Variants of a minibinder against a carboxymuconolactone decarboxylase-like domain-containing protein

The target was a carboxymuconolactone decarboxylase-like domain-containing protein.

Target sequence: MNQNKNVVALDLPIPEIKDMPEDTQKYFQICQEKLGMIPNVLTAYSQNLKQLEGFTRLYNELMLGEGELSKLEREMVAVVVSSENKCYYCLVAHGAAVRVLSGDSELGEHMVMNYRSARLDTRQRAMLDFASHLTRSPATVTEEHIQALRDAGLSDRAIWDLSNLIGFYNMSNRVAIASDMQPNPEYHSQTR

Starting binder sequence: QRHMDEKEVDPDDDDQVSKLSDEAKALVKELKENGDEDAVYESDDVVLFKWGGVWQVMDFYDQ

Folding the sequences together gives this model.
Amino acid sequence: MNQNKNVVALDLPIPEIKDMPEDTQKYFQICQEKLGMIPNVLTAYSQNLKQLEGFTRLYNELMLGEGELSKLEREMVAVVVSSENKCYYCLVAHGAAVRVLSGDSELGEHMVMNYRSARLDTRQRAMLDFASHLTRSPATVTEEHIQALRDAGLSDRAIWDLSNLIGFYNMSNRVAIASDMQPNPEYHSQTR
Amino acid sequence: QRHMDEKEVDPDDDDQVSKLSDEAKALVKELKENGDEDAVYESDDVVLFKWGGVWQVMDFYDQ
């Protein structure tokens, strides 16, 4: 049976790193050397290399591509979506990213538990309210919700990017929850 | 504690390249001079690599 039960609770054909394609081996080697770990979400996706590639390419564009949302704000959206869905893996990983990027462990704890208690500017609050609403009740979104984002200073391109980001983490949360994906232990100690 | 930034980059798109760190720009220049005969170009804190047919840069930084 699959020896990677500490990554996911599914019986998946996760290959040994040495049996992966050479470019994937090098990517994982870089993660191990520079981070001291291979993020378990990448290990889990390695059972289907086309899914791994697609996940990574979309993640890179949404989290690191050009846009109006800062890197910290994108991680805040990830945490709020994950908090609404109660995704343990994603809260541990992206909660760590908020702590690291902000230098503020209290902000990270507020975001994980209840973003409404955090000190946020008006624009950030509107974005996170929308992330929460779109996650909880997508069928009830109206033009009034979109206009509230515009009134807070988001362009229509930023609203498009925000919506895709929320959708991405809703997908990723569901996969991590369904597979009982375990976060790498290293995330817990970052900026604490 | 180290962080990782990972970006897709088209080494022939001058606008994308201009936004990279100086270390990453140097790796892109090395790629252009050598062609893409190697799948990985590396310096102290930056790696440029080809994965899934797409060039990507990983920047590592401490907090």

All structures and binding outcomes described here were computed, and none was measured.

1. The first variant put tyrosine in place of Met4 and glutamate in place of Asp5 in the starting binder, the initial template. Met4 had rested against target Leu35, and Asp5 had formed a salt bridge with target Lys71. The prediction: no change in binding. Both new residues preserved these interactions, which may explain the tie, although binder Tyr61 lost its hydrogen bond to target Lys71. Neither mutation was kept.

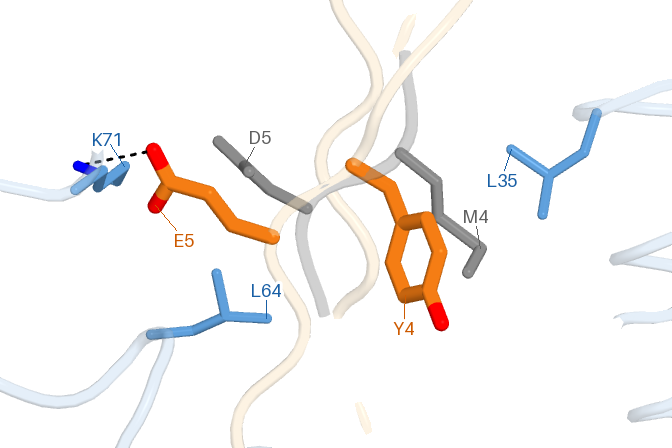
Tyrosine in place of Met4 and glutamate in place of Asp5, with old side chains gray, new ones orange, and target Leu35, Leu64 and Lys71 blue. The close-ups each come from a single predicted structure, whose polar contacts are dashed; some don't hold up in repeat predictions, and the text doesn't count them.

2. Glutamine in place of Glu6 was paired with leucine in place of Ala39. Glu6 had hydrogen-bonded to target Tyr27 and Asn60, while Ala39 had no stable contact. The modelling suggested a probable gain in affinity, and this variant became the template. Gln6 engaged the same partners, and Leu39 reached target Glu22 and Asp23. Removing a charge from a packed site or adding loop contact could have helped, but the effects were not separated.

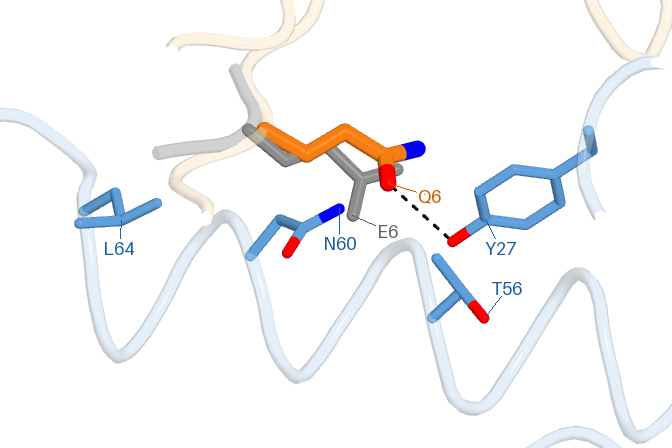
Glutamine in place of Glu6, with target Tyr27, Thr56, Asn60 and Leu64.

3. Arginine was tested in place of Lys7, which lay against target Leu64 from the binder's first strand. Carrying this mutation, the binder was predicted to be about as strong as the template, which was retained. Arg7 made the same contact, as might be expected of another long, positively charged side chain.

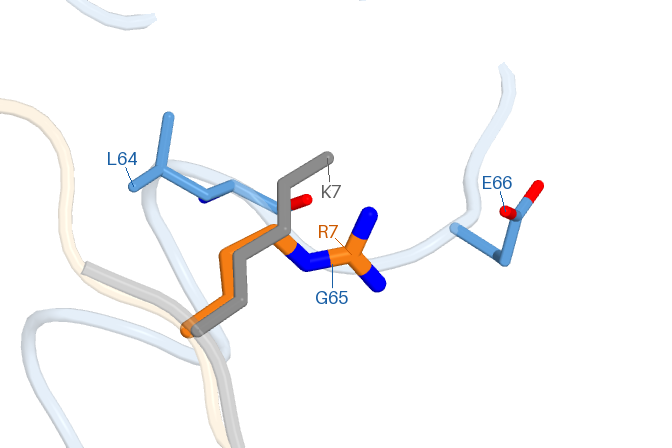
Arginine in place of Lys7, with target Leu64, Gly65 and Glu66.

4. Two loop mutations came together, threonine in place of Ser43 and asparagine in place of Gln63. Ser43 had made a backbone hydrogen bond to target Lys34, and Gln63 had touched target Val100. Checked in silico, the pair looked like an upgrade, and both entered the template. The earlier contacts survived, and the shorter amide of Asn63 added a hydrogen bond to target Thr191. That bond plausibly helped, though Thr43 may also have contributed.

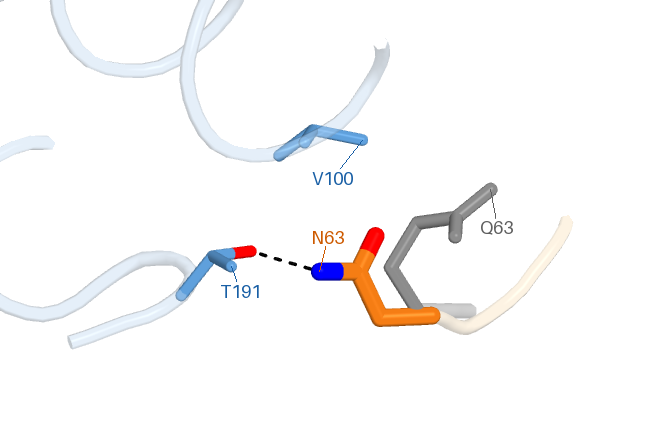
Asparagine in place of Gln63, with target Val100 and Thr191.

5. Tyrosine in place of Met4 was combined with glutamine in place of Glu8. Met4 had contacted target Leu35, and Glu8 had formed a salt bridge with target Arg57. The computed result: a worse binder, which was set aside. Tyr4 still met target Leu35, but neutral Gln8 only grazed the arginine. Since Tyr4 had been tolerated in variant 1, the missing charge pair was the likelier cause.

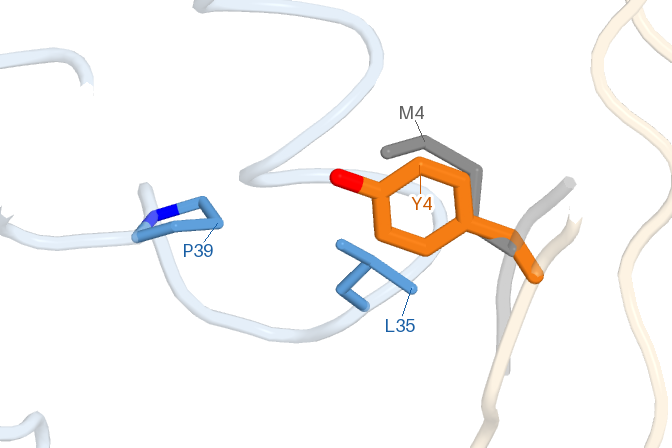
Tyrosine in place of Met4, with target Leu35 and Pro39.

6. This variant had aspartate in place of Glu8, the partner of target Arg57, and isoleucine in place of Trp51. From the second strand, Trp51 had lain against target Asp23, Tyr27, Leu52, Glu53 and Thr56 and hydrogen-bonded to Thr24. The modelling pointed to a large loss in affinity, so the template stood. Asp8 preserved the salt bridge, whereas Ile51 reached only target Asp23 and Tyr27. The smaller, branched side chain probably could not fill the space left by the indole ring.

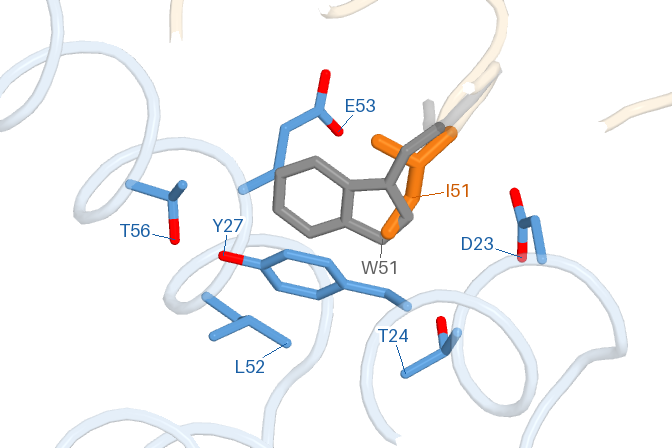
Isoleucine in place of Trp51, with target Asp23, Thr24, Tyr27, Leu52, Glu53 and Thr56.

7. Tyrosine was introduced in place of Asp5, and asparagine in place of Leu39. Asp5 had touched target Leu64 and paired with Lys71, while Leu39 had touched target Glu22. With these mutations, the binder was expected to be far weaker than the template, and neither was kept. Tyr5 held only the leucine contact, Asn39 had no stable partner, and binder Tyr61 lost its hydrogen bond. Leaving target Lys71 without a countercharge may have accounted for much of the decline.

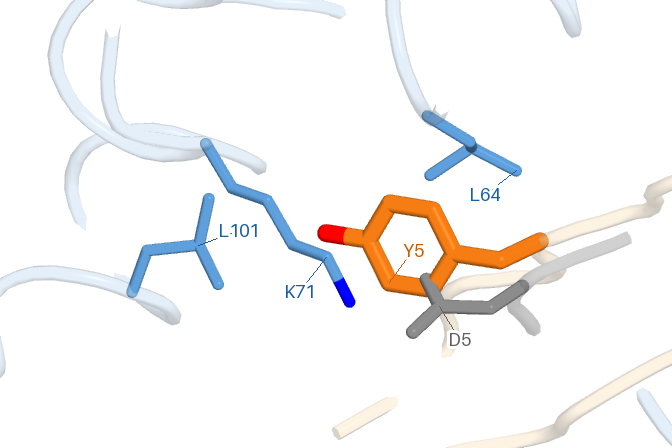
Tyrosine in place of Asp5, with target Leu64, Lys71 and Leu101.

8. Phenylalanine was tested alone in place of Trp51, which sat among target helix residues and hydrogen-bonded to target Thr24. In silico this looked like a downgrade, and tryptophan stayed. Phe51 retained most of the packing but lost the hydrogen bond and the contact with target Thr56; binder Gln6 also lost its bond to target Tyr27. The site appeared to favor the larger indole, whose NH donor phenylalanine lacks.

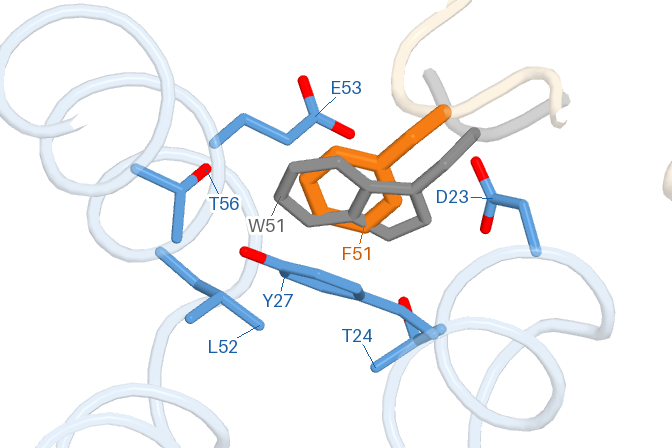
Phenylalanine in place of Trp51, with target Asp23, Thr24, Tyr27, Leu52, Glu53 and Thr56.

9. Leucine in place of Gln1 accompanied asparagine in place of Gln6. Gln1 had hydrogen-bonded to the backbone of target Gln190, and Gln6 to target Tyr27. The prediction: a much worse binder, leaving the template unchanged. Leu1 lay against target Met37 and Gln190, and Asn6 against target Asn60 and Leu64, but both hydrogen bonds were gone. Leucine has no polar side-chain group and asparagine was probably too short, so either could have been responsible.

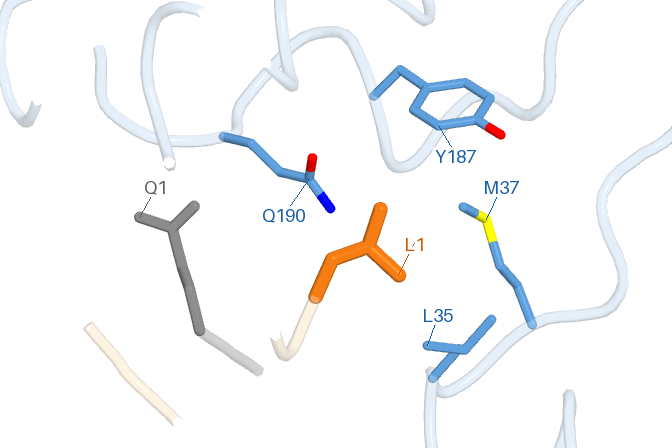
Leucine in place of Gln1, with target Leu35, Met37, Tyr187 and Gln190, and the old binder overlaid on the new pose.

10. Arginine in place of Lys7, which still touched target Leu64, was tried on the current template. The modelling indicated probably no real difference in affinity, and lysine was retained. Arg7 again met the same leucine, suggesting that either side chain's aliphatic stem served equally well.

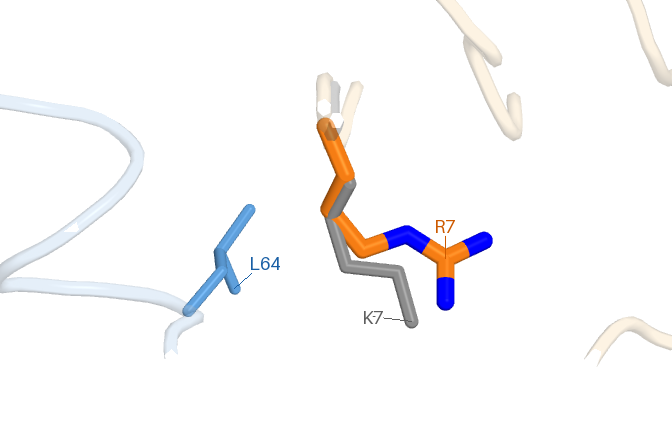
Arginine in place of Lys7, with target Leu64.

11. Lysine was put in place of Leu39, a loop residue resting on target Glu22. Carrying this mutation, the binder was predicted to be stronger than the template, which it replaced. Lys39 had no persistent target contact, although neighboring binder Asp38 gained a backbone hydrogen bond to target Lys26. The contacts did not fully explain the gain; a loop adjustment or longer-range attraction to acidic target Glu22 and Asp23 was possible.

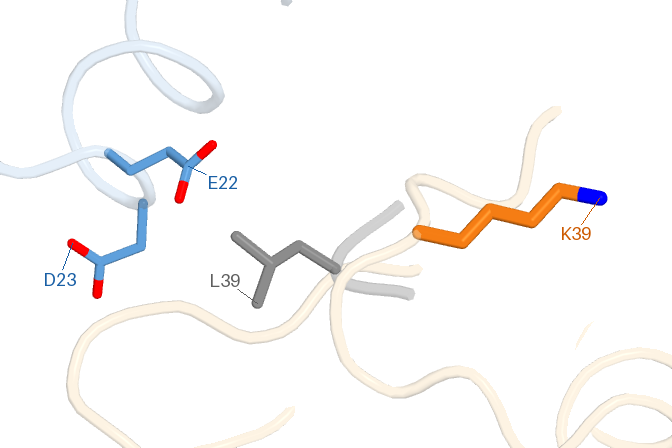
Lysine in place of Leu39, with target Glu22 and Asp23.

12. Tyrosine was introduced in place of both Gln6 and Val40. Gln6 had engaged target Tyr27 and Asn60, and Val40 target Lys26 and Ile30. Checked computationally, the pair looked like a major downgrade and was dropped. Tyr6 contacted target Asn60, Glu61 and Leu64 but not Tyr27, while Tyr40 hydrogen-bonded to target Lys26 and left Ile30. The bulky rings apparently gained contacts at the expense of more useful ones.

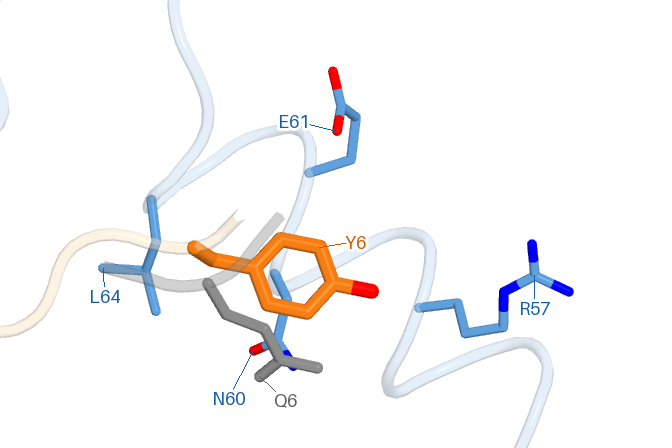
Tyrosine in place of Gln6, with target Arg57, Asn60, Glu61 and Leu64, and the old binder overlaid on the new pose.

13. Aspartate in place of Gln6 was combined with proline in place of Asp44. Gln6 had hydrogen-bonded to target Tyr27, whereas Asp44 had only brushed target Lys34. The computed result: a far worse binder, and neither mutation was kept. The variant could not be placed reliably on the target, so its contacts were unknown. A short, charged residue at position 6 or a proline-constrained loop might each have been disruptive.

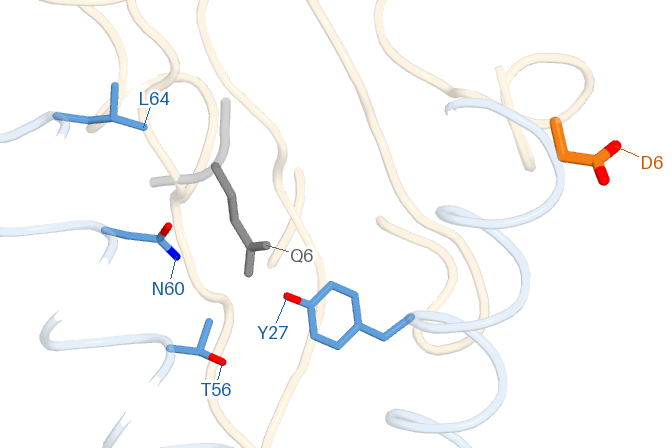
Aspartate in place of Gln6, overlaid on the template's pose, with target Tyr27, Thr56, Asn60 and Leu64.

14. This variant carried arginine in place of Gln1 and tyrosine in place of Asp38. Gln1 had touched target Gln190, and Asp38 had made a backbone hydrogen bond to target Lys26. The modelling suggested a large drop in affinity, and the template stood. No dependable binding arrangement emerged, so contacts could not explain the result or assign it to either loop mutation.

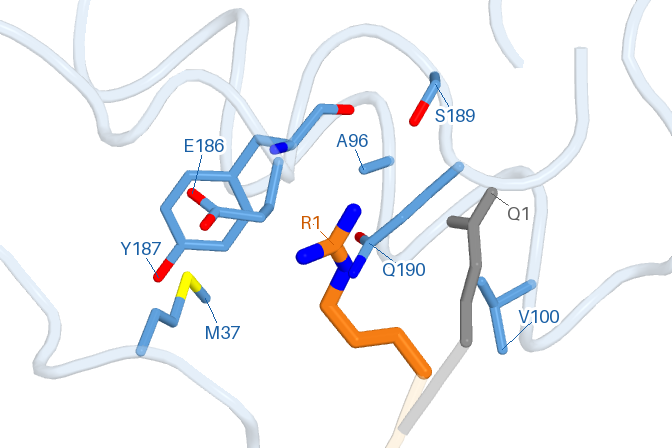
Arginine in place of Gln1, overlaid on the template's pose, with target residues including Met37, Val100, Glu186 and Gln190.

15. Methionine in place of Gln6 was paired with phenylalanine in place of Trp51. The original residues had hydrogen-bonded to target Tyr27 and Thr24, respectively. With both mutations, the binder was expected to be weaker than the template and was not adopted. Met6 lay against target Tyr27, Thr56 and Asn60, and Phe51 kept the tryptophan's neighbors, but both of those bonds disappeared. Phe51 alone had been unfavorable, so methionine's contribution remained uncertain.

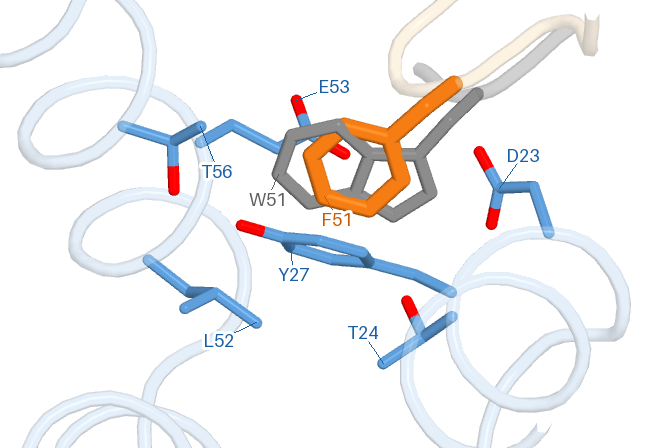
Phenylalanine in place of Trp51, with target Asp23, Thr24, Tyr27, Leu52, Glu53 and Thr56.

16. Phenylalanine in place of Trp51, whose target partners included Thr24 and Thr56, was then examined alone on the current template. In silico it again looked like a downgrade and was discarded. As in variant 8, Phe51 lost the bond to target Thr24 and the contact with Thr56, supporting a role for the indole's donor group and perhaps its size.

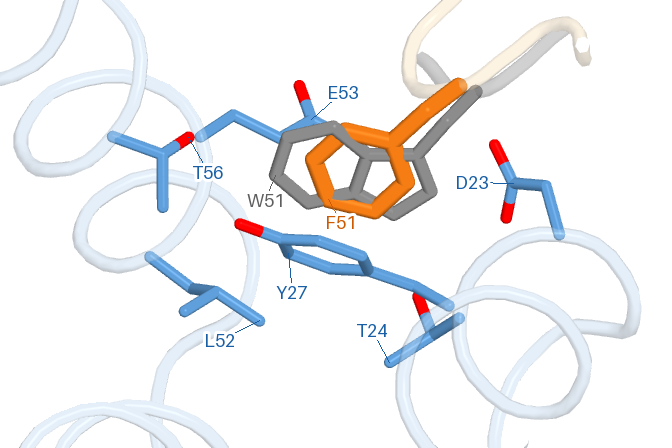
Phenylalanine in place of Trp51, among target Asp23, Thr24, Tyr27, Leu52, Glu53 and Thr56.

17. Proline was put in place of Asp5, and threonine in place of Asn63. Asp5 had engaged target Leu64 and Lys71, and Asn63 target Val100 and Thr191. The prediction: a much worse binder, so the template was retained. The binder shifted on the target, and both new residues made only glancing contacts. Proline removed the salt bridge and may have distorted the first strand, though its effect was not separated from that of Thr63.

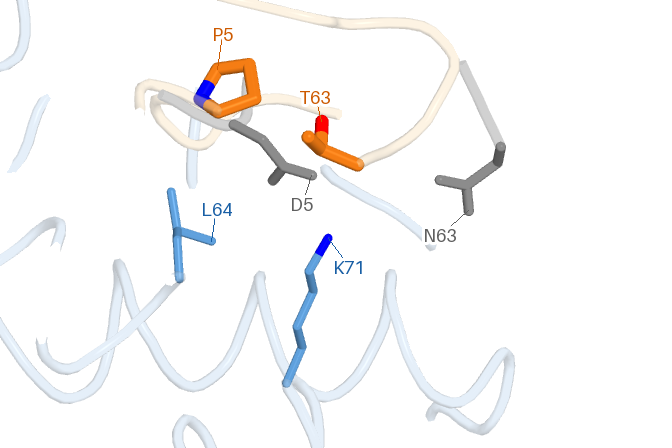
Proline in place of Asp5 and threonine in place of Asn63, with target Leu64 and Lys71, and the old binder overlaid on the new pose.

18. Glutamate in place of Gln6 and glutamine in place of Asn63 restored two starting residues. Gln6 had hydrogen-bonded to target Tyr27, and Asn63 to target Thr191. The modelling indicated a probable large loss in affinity, and neither mutation was kept. Glu6 bonded to target Tyr27 and Asn60, but Gln63 missed Thr191 and binder Val40 left target Ile30. These losses, or the cost of stripping water from a carboxylate, may have outweighed the glutamate's bonds.

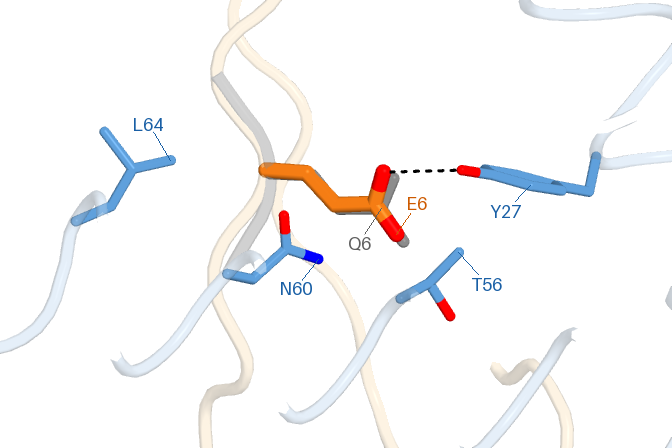
Glutamate in place of Gln6, with target Tyr27, Thr56, Asn60 and Leu64.

The best design of the series was variant 11, with glutamine in place of Glu6, lysine in place of Ala39, threonine in place of Ser43 and asparagine in place of Gln63. It was predicted to bind far better than the starting design, and its interface was modelled with confidence.

Final binder sequence: QRHMDQKEVDPDDDDQVSKLSDEAKALVKELKENGDEDKVYETDDVVLFKWGGVWQVMDFYDN

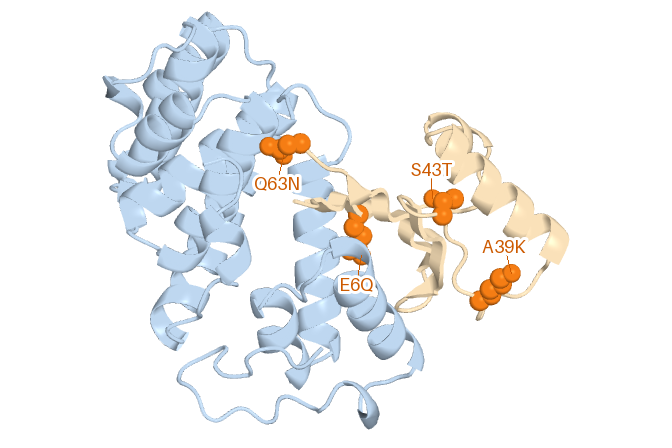
The final complex, with the target pale blue, the binder pale orange, and side chains that differ from the start as orange spheres.

Overall, the predictions favored a binder that covered target Tyr27, Ile30 and Leu35 with hydrophobic side chains, among them Val40, Val47, Phe49, Met58 and Phe60, although most of these were never varied. The clearest preference was for tryptophan at binder position 51, combining broad packing with a hydrogen bond to target Thr24. Lysine was also preferred to leucine at position 39 in a direct comparison.

Evidence from paired mutations favored neutral glutamine at binder position 6, against target Tyr27 and Asn60, and asparagine at position 63, beside target Thr191. It also favored acidic residues at binder positions 5 and 8, opposite target Lys71 and Arg57. Position 7 accepted lysine or arginine, and position 4 appeared to tolerate tyrosine. The predictions disfavored smaller residues at position 51 and, with less certain attribution, loss of either acidic partner, short, acidic or aromatic residues at position 6, tyrosine at position 40, and proline at position 5 or 44.